Designing a minibinder against a bacterial DUF2442 protein

A protein surface that mixes charged side chains, hydrophobic patches and exposed backbone poses several chemical problems at once. A binder must cover the greasy parts while giving each polar group it buries a partner to replace the water it loses. The site considered here, on a bacterial DUF2442 domain-containing protein, is such a surface. All structures and binding outcomes below were predicted by computer, and none was measured.

The target sequence: MFPKVVQVVPMKDYTVYVYFEDGKIVCYDMKNMLDKEIFKPLKDISVFTDTCTVMNDTLAWDISGNRDACKCIDIDPDTLYELPYCKEKIA

The starting minibinder, 64 residues long: GIVFELRVRTDDPELIRAIRTAARELARAVREAARDEPGVAYDPVSAAIGDELYILLERREVPR

Computed backbone of the complex, before any changes:
């Protein structure tokens, strides 16, 4: 079992700091992912930062604005948790 | 590159859950099979839920 995501902090350089309930922090860099069809709405930096939230107990983007789990983009927390530990922000 | 992508036309929550679980297990098996491959990183499995369920696993080369 993996811990749930409890907080996400999106950055204007298309990275997200993801905080898990056990205290682990990962830094997920999405710059190379934005050309993918699934992430096209996030190419707009305001969408990336403004809709980023926790949904489905993981990193998600509430692209509908209504917290509708049937209209979101999310990242599987199991594999997010396996990312390298990150404790500090990247300047 | 894309390792797999799945497109399923459904709004059934139980089917969505089942497919996401299966995709997670497939991603784990792929990463296990490739665990000795240097210079490669697998991205987290991602999903878009809307008119259809779209699930994606990708891998990329990383510096050593």
């Amino acid at each position: 079992m993996f811990p749930k995501v409890v907080q996400v902090v999106p950055m204007k350089d298309y990275t997200v700091y993801v905080y898990f309930e056990d205290g682990k922090i990962v830094c997920y860099d999405m710059k190379n992912m934005l050309d993918k069809e699934i992430f096209k709405p996030l190419k707009d930096i305001s969408v990336f930062t403004d809709t980023c939230t926790v949904m489905n107990d993981t990193l998600a983007w509430d692209i509908s604005g209504n917290r509708d789990a049937c209209k979101c983009i999310d990242i599987d927390p199991d594999t997010l948790y396996e990312l390298p530990y990150c404790k500090e922000k990247i300047a | 590159g894309i390792v797999f992508e799945l497109r399923v036309r459904t709004d059934d929550p139980e089917l969505i859950r089942a497919i996401r679980t299966a995709a997670r297990e497939l991603a784990r098996a792929v990463r296990e099979a490739a665990r000795d491959e240097p210079g490669v990183a697998y991205d987290p499995v991602s999903a878009a839920i809307g008119d259809e369920l779209y699930i994606l696993l990708e891998r990329r080369e990383v510096p050593r």

Each design was made from the best one so far, called the parent, and compared with it. Changes always refer to the binder, and residues of the target are marked as such.

For Y42F/V45S, predicted binding went down. Both positions lay in the binder's second strand, where Y42 had no steady contact and V45 only grazed target I75. The variant could not be placed reliably on the target, and such sparse contacts did not explain why. The starting design remained the parent.

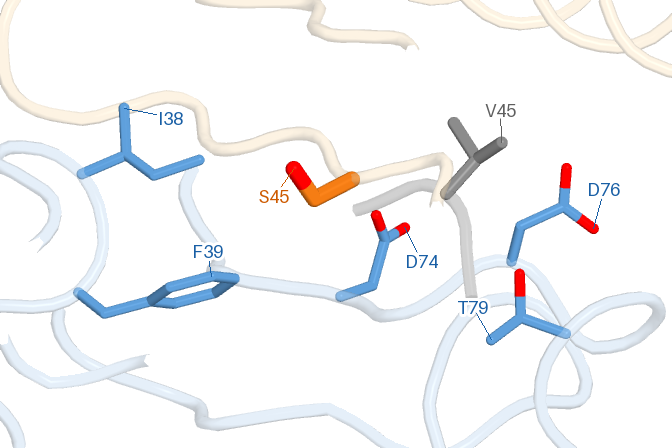
V45S near target I38, F39, D74, D76 and T79, with the old side chain gray, the new one orange and the target's residues blue. In every panel, a dashed line is a polar contact in that particular model; the text follows the consensus of the predictions, so the two can differ.

D43E/Y54P/R60E yielded a binder predicted to grip less firmly than the parent. D43 had rested against target M33, while in the third strand Y54 had leaned on target I38 and R60 had brushed target N32. No dependable arrangement emerged afterward. Proline lacks the amide hydrogen used in strand pairing, making Y54P a plausible but unproven cause.

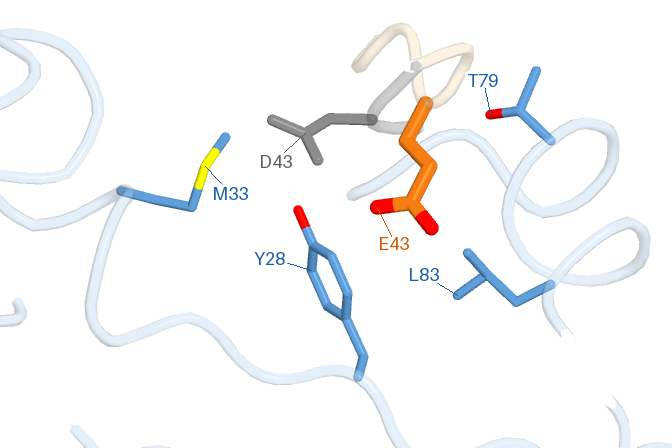
D43E with target Y28, M33, T79 and L83.

With Y42F alone, the modelled association seemed to hold. Removing the hydroxyl left a ring that just reached target T79, and the change was not kept. Its neutrality suggested that the earlier loss with Y42F/V45S came from the serine or from the combination.

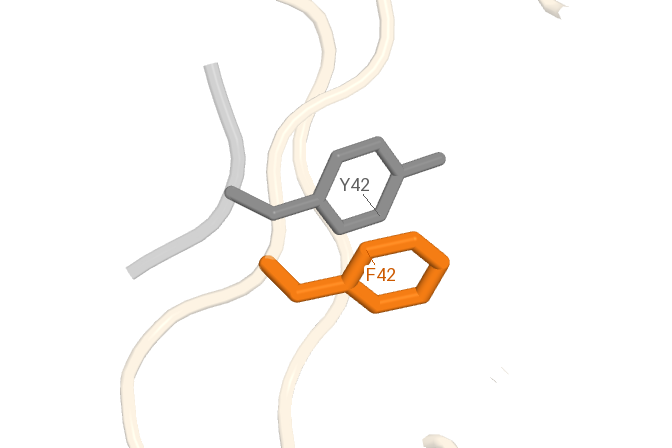
Y42F, with no target residue close enough to be drawn.

Were R31Y/G50F/Y54F adopted, the target was expected to be held more weakly. R31, in the first helix, had touched target T79 and formed a salt bridge with target E82. The loop residue G50 had skimmed target C70, and Y54 had met target I38. The new complex was too uncertain to read, though both the lost charge and a bulky ring replacing glycine could have hurt.

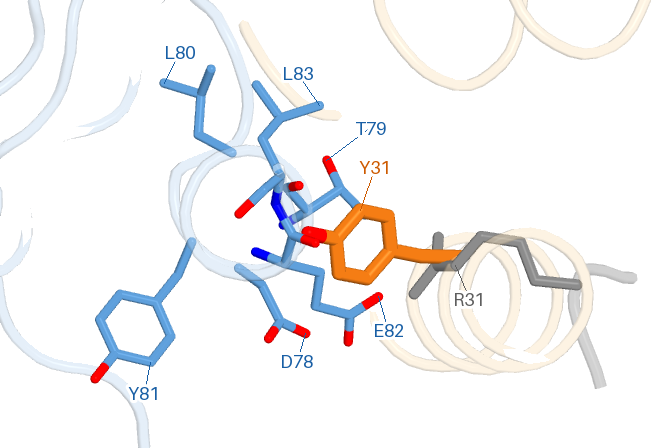
R31Y, overlaid on the parent's pose, with target D78, T79, L80, Y81, E82 and L83.

The prediction for R24V was that binding fell. In the first helix, R24 had lain against target D76 and paired with its charge. The variant found no convincing position on the target. Valine is short, uncharged and poorly suited to helices, so either the missing salt bridge or a less stable helix could have been responsible.

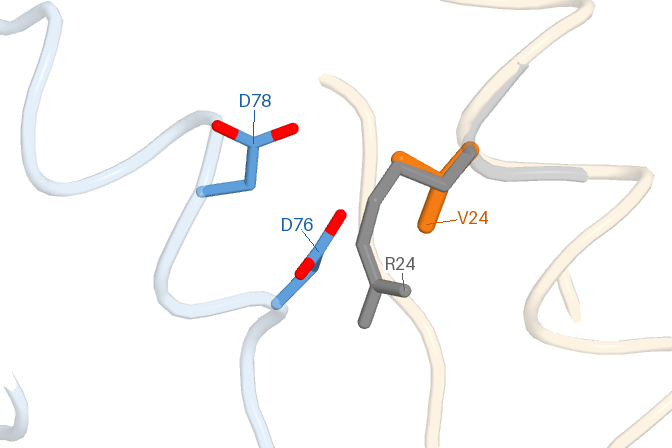
R24V, overlaid on the parent's pose, with target D76 and D78.

Y42F/P44L gave a firmer predicted grip. P44 had simply sat against target T79, whereas L44 packed against target D76, formed a backbone-to-backbone hydrogen bond with it, and made a backbone hydrogen bond to target T79. Binder D43, V45 and E52 gained contacts with target T79, M33 and I38, respectively, although R24 lost its packing against target D76.

Since Y42F alone had been neutral, P44L probably drove the gain. Replacing proline restores an amide hydrogen, which may have let the second strand pair further along the target. This design became the parent.

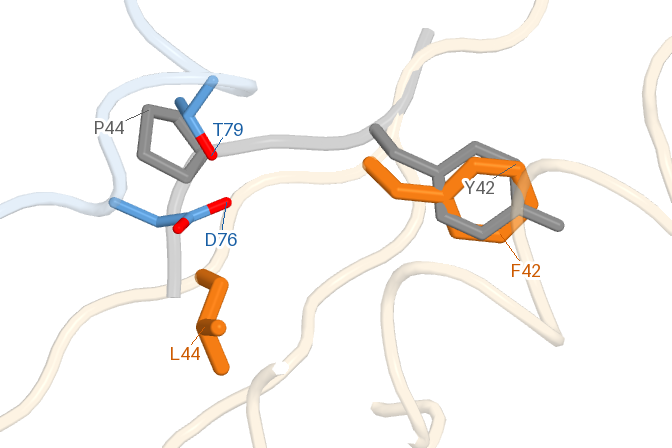
P44L and Y42F with target D76 and T79.

With T21E/V45S/R64Q, the computed association appeared to improve. Neither helix position 21 nor terminal position 64 had a steady contact before or after. V45 had by now nestled among target M33, F39 and I75, and serine retained only the phenylalanine contact. Nearby packing shifted, with L56 moving from target M33 to target I38 and E58 settling against target K36. The contacts offered no clear explanation, but V45S, once part of a losing pair, was evidently tolerated in this setting. All three changes were carried forward.

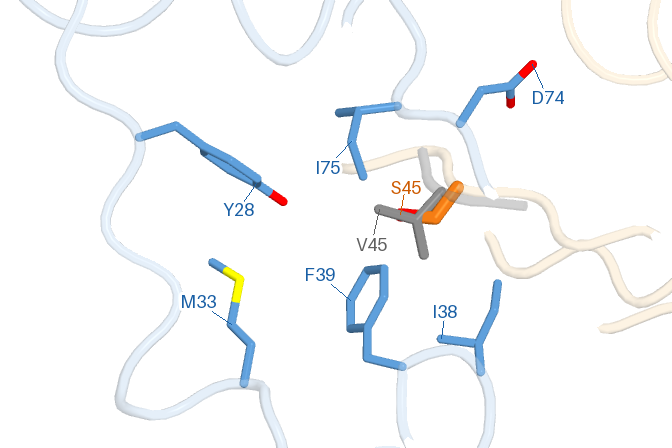
V45S with target Y28, M33, I38, F39, D74 and I75.

A binder carrying R20P/R28L/D43L was predicted to hold the target far more weakly. In the first helix, R20 had formed a salt bridge with target D74 and hydrogen bonds to the backbone of target C70 and C72, and proline kept none of these. L28 scarcely reached target D78, the arginine's former charge partner, while L43 preserved the contact with target T79. The helix changes therefore looked the likelier causes.

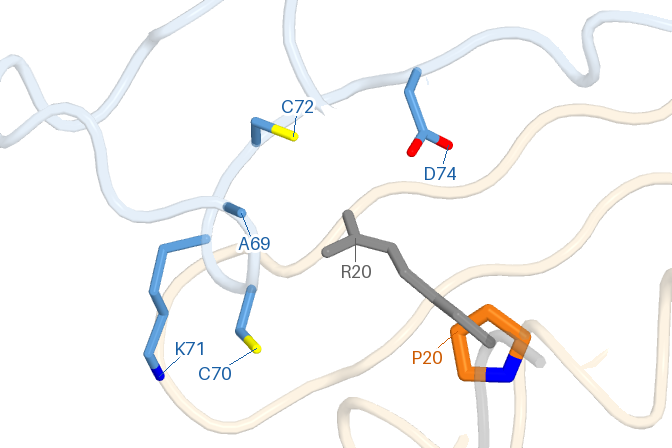
R20P with target A69, C70, K71, C72 and D74.

For I19L, computed binding went up. This position in the first helix had no steady target contact with either side chain, so the interface did not explain the gain. Leucine generally suits helices better than isoleucine and may have steadied the segment bearing R20. The change joined the parent.

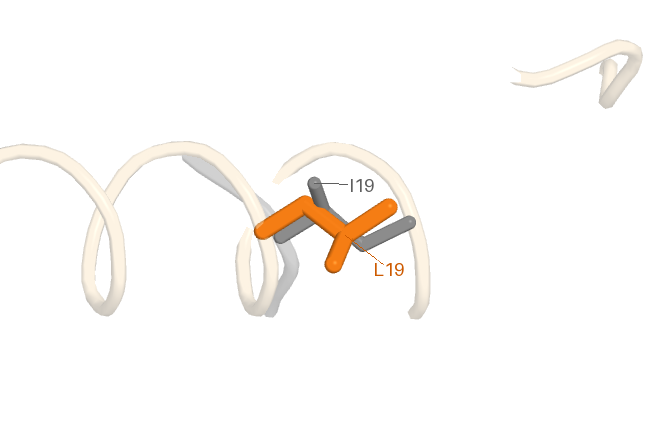
I19L, with no target residue near enough to be shown.

R28P produced a binder with a much looser modelled grip. In this parent, R28 had hydrogen-bonded to the backbone of target M1, lain against target F2 and formed a salt bridge with target D78. Proline made no steady contact, and the bridge from R20 to target D74 vanished too, suggesting a disturbance that spread along the helix. New contacts between Y54 and target E37 did not compensate.

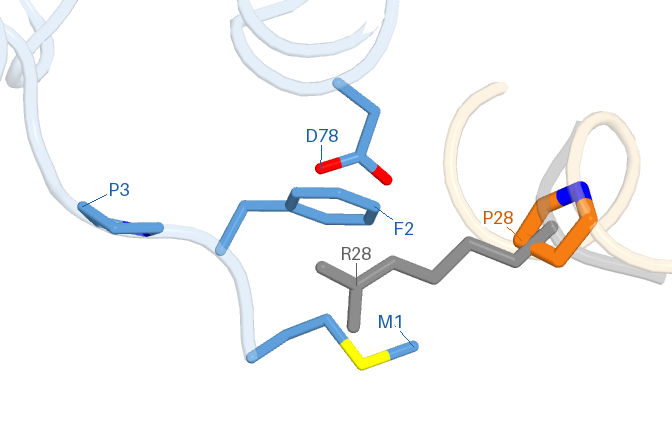
R28P with target M1, F2, P3 and D78.

With D11N/A48E/E58H, the predicted association deteriorated sharply. Loop position 11 lost a faint contact with target K71. E48 kept alanine's packing against that lysine and its backbone pairing with target C72. In the third strand, H58 touched target M33 and K36 but gave up the salt bridge to the latter. Binder P13, I16 and R20 all lost contacts with target C70, perhaps because the larger glutamate crowded that loop, though no change was isolated.

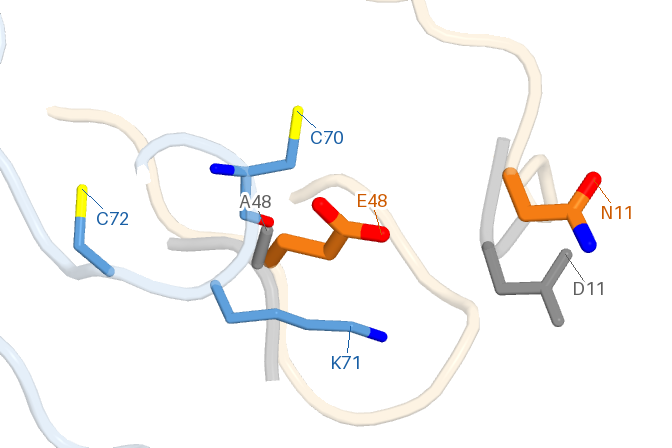
A48E and D11N with target C70, K71 and C72.

Had S46F/A47T/Y54F been adopted, the expected hold on the target would have been far weaker. F46 retained the backbone pairing with target D74 but replaced serine's hydrogen bond to that residue with a nonpolar ring against target D74 and D76. T47 still met target I38 and I73, and F54 still met target I38. Elsewhere, R7 lost its salt bridge with target E37. Covering carboxylates without offering a polar partner was one plausible cost.

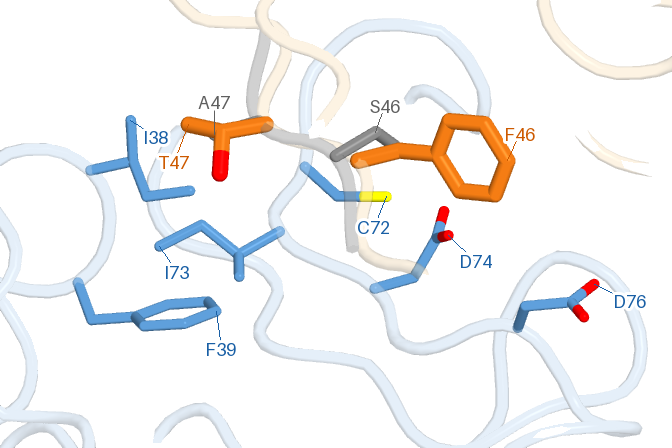
S46F and A47T with target I38, F39, C72, I73, D74 and D76.

The call for P13W/R28K/A48E was a large drop in predicted binding. P13, in the first helix, had sat against target C70, R28 had engaged target M1, F2 and D78, and A48 had lain along target K71 and C72. No trustworthy complex was obtained. Larger side chains beside the same target loop might have clashed, and lysine cannot reproduce all of arginine's hydrogen bonds.

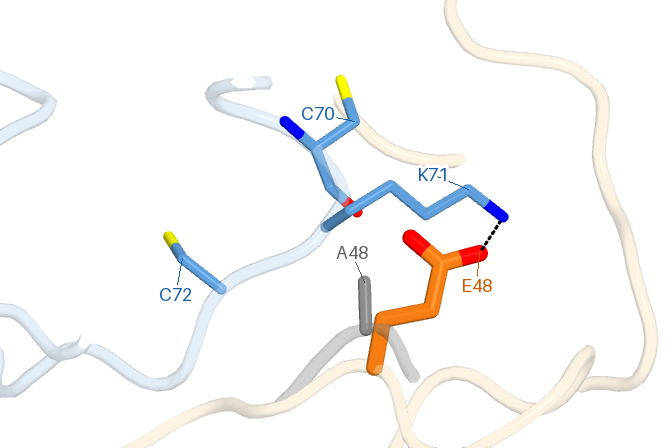
A48E with target C70, K71 and C72.

I16L yielded a binder computed to grip less firmly. In the first helix, leucine kept isoleucine's contact with target C70 and added one with target K71, but P13 came away from target C70. The fit against this loop apparently depended on side-chain shape, since the two residues are alike in size and hydrophobicity.

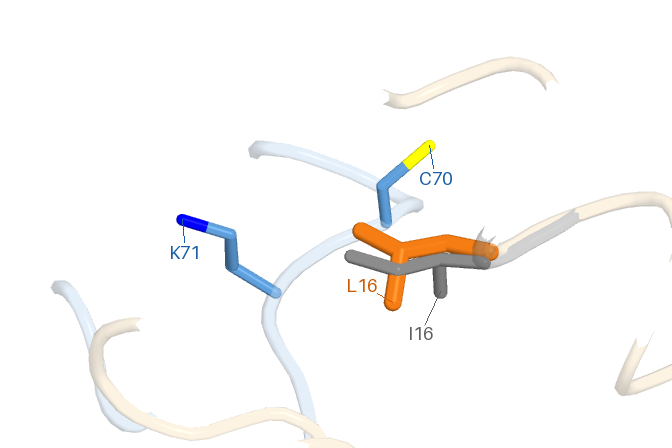
I16L with target C70 and K71.

With F42Y/S46Q/I49N, the modelled association seemed to worsen greatly. Position 42 lost a backbone hydrogen bond to target T79. Q46 kept its backbone pairing with target D74 but not serine's additional hydrogen bond, and N49 lay against target I63 where isoleucine had covered target I73. Salt bridges from R28 to target D78 and from R31 to target E82 also disappeared, so altering the strand may have unseated the helix.

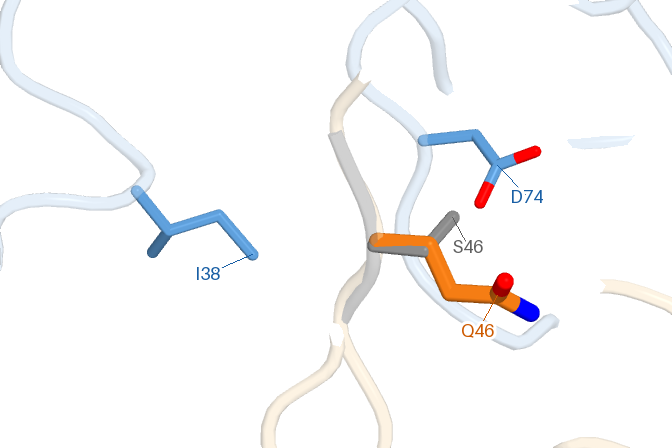
S46Q with target I38 and D74.

Adopting R20H/R24F/E58W was predicted to leave the target much more loosely held. H20 still hydrogen-bonded to target D74 but lacked the salt bridge and the bonds to the backbone of target C70 and C72. F24 pressed against target D76, which R24 had only skirted in this parent. W58 lay on target K36 and F39 without glutamate's charge pairing, and R28 lost its bridge to target D78. Aromatic packing seemed a poor substitute for matched charges.

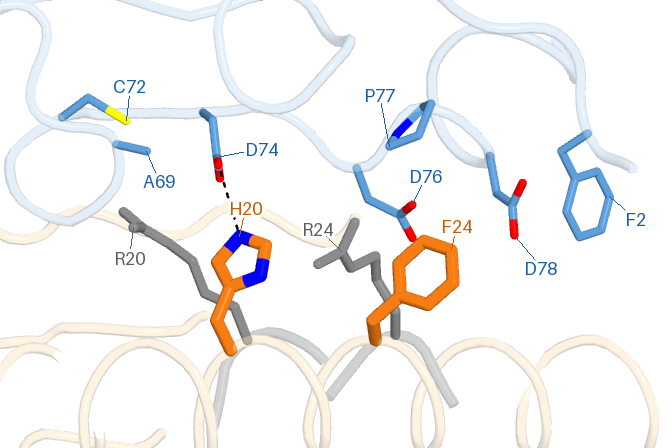
R20H and R24F with target F2, A69, C72, D74, D76, P77 and D78.

For R28K/S45E/A47S, predicted binding fell steeply. Despite keeping a positive charge, K28 hardly reached target D78 and lost the contacts with target M1 and F2. E45 gained a salt bridge with target K36 and contact with target I75, while S47 kept target I38 but lost target I73. Both designs containing R28K fared badly, consistent with a need for arginine, although neither tested it alone.

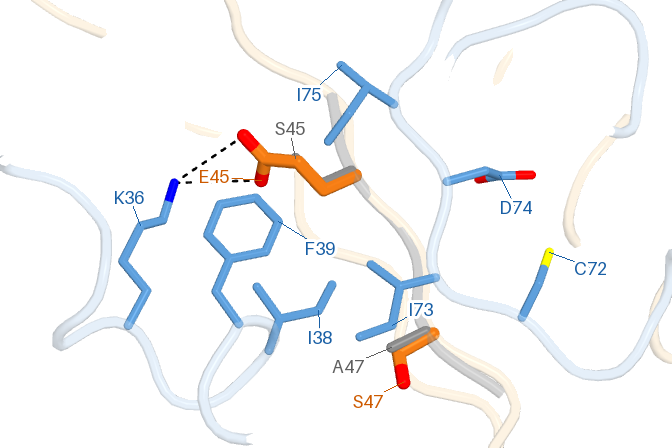
S45E and A47S with target K36, I38, F39, C72, I73, D74 and I75.

The best design overall was the parent established by I19L. It carried I19L/T21E/Y42F/P44L/V45S/R64Q and was predicted to bind far better than the start, with a confidently modelled interface.

Its sequence: GIVFELRVRTDDPELIRALREAARELARAVREAARDEPGVAFDLSSAAIGDELYILLERREVPQ

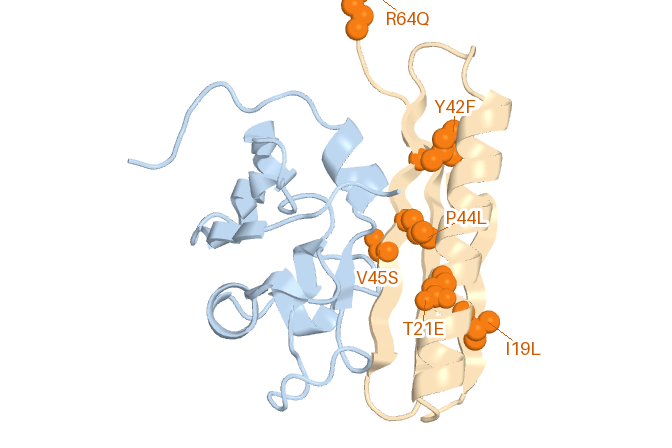
The whole final complex, with the target pale blue, the binder pale orange and the side chains that differ from the start as orange spheres.

Taken together, the predictions favored a binder whose second strand paired its backbone with the target's, through L44, S46 and A48 opposite target D76, D74 and C72. Leucine was preferred to proline at 44. The best design kept a small hydrogen-bonding serine at 46, alanines at 47 and 48, and a hydrophobic isoleucine at 49 against target I73, though these preferences came from combined changes. Alongside, Y54 and L56 covered target I38, and the acidic E58 matched target K36.

On the first helix, the predictions favored arginines at 20, 28 and 31, facing the acidic run of target D74, D76, D78 and E82. They also preferred isoleucine at 16 against target C70, and leucine at 19 away from the interface. They argued against putting proline into this helix's contact positions, trading salt bridges for aromatic rings, and adding bulk at strand positions 46 to 48.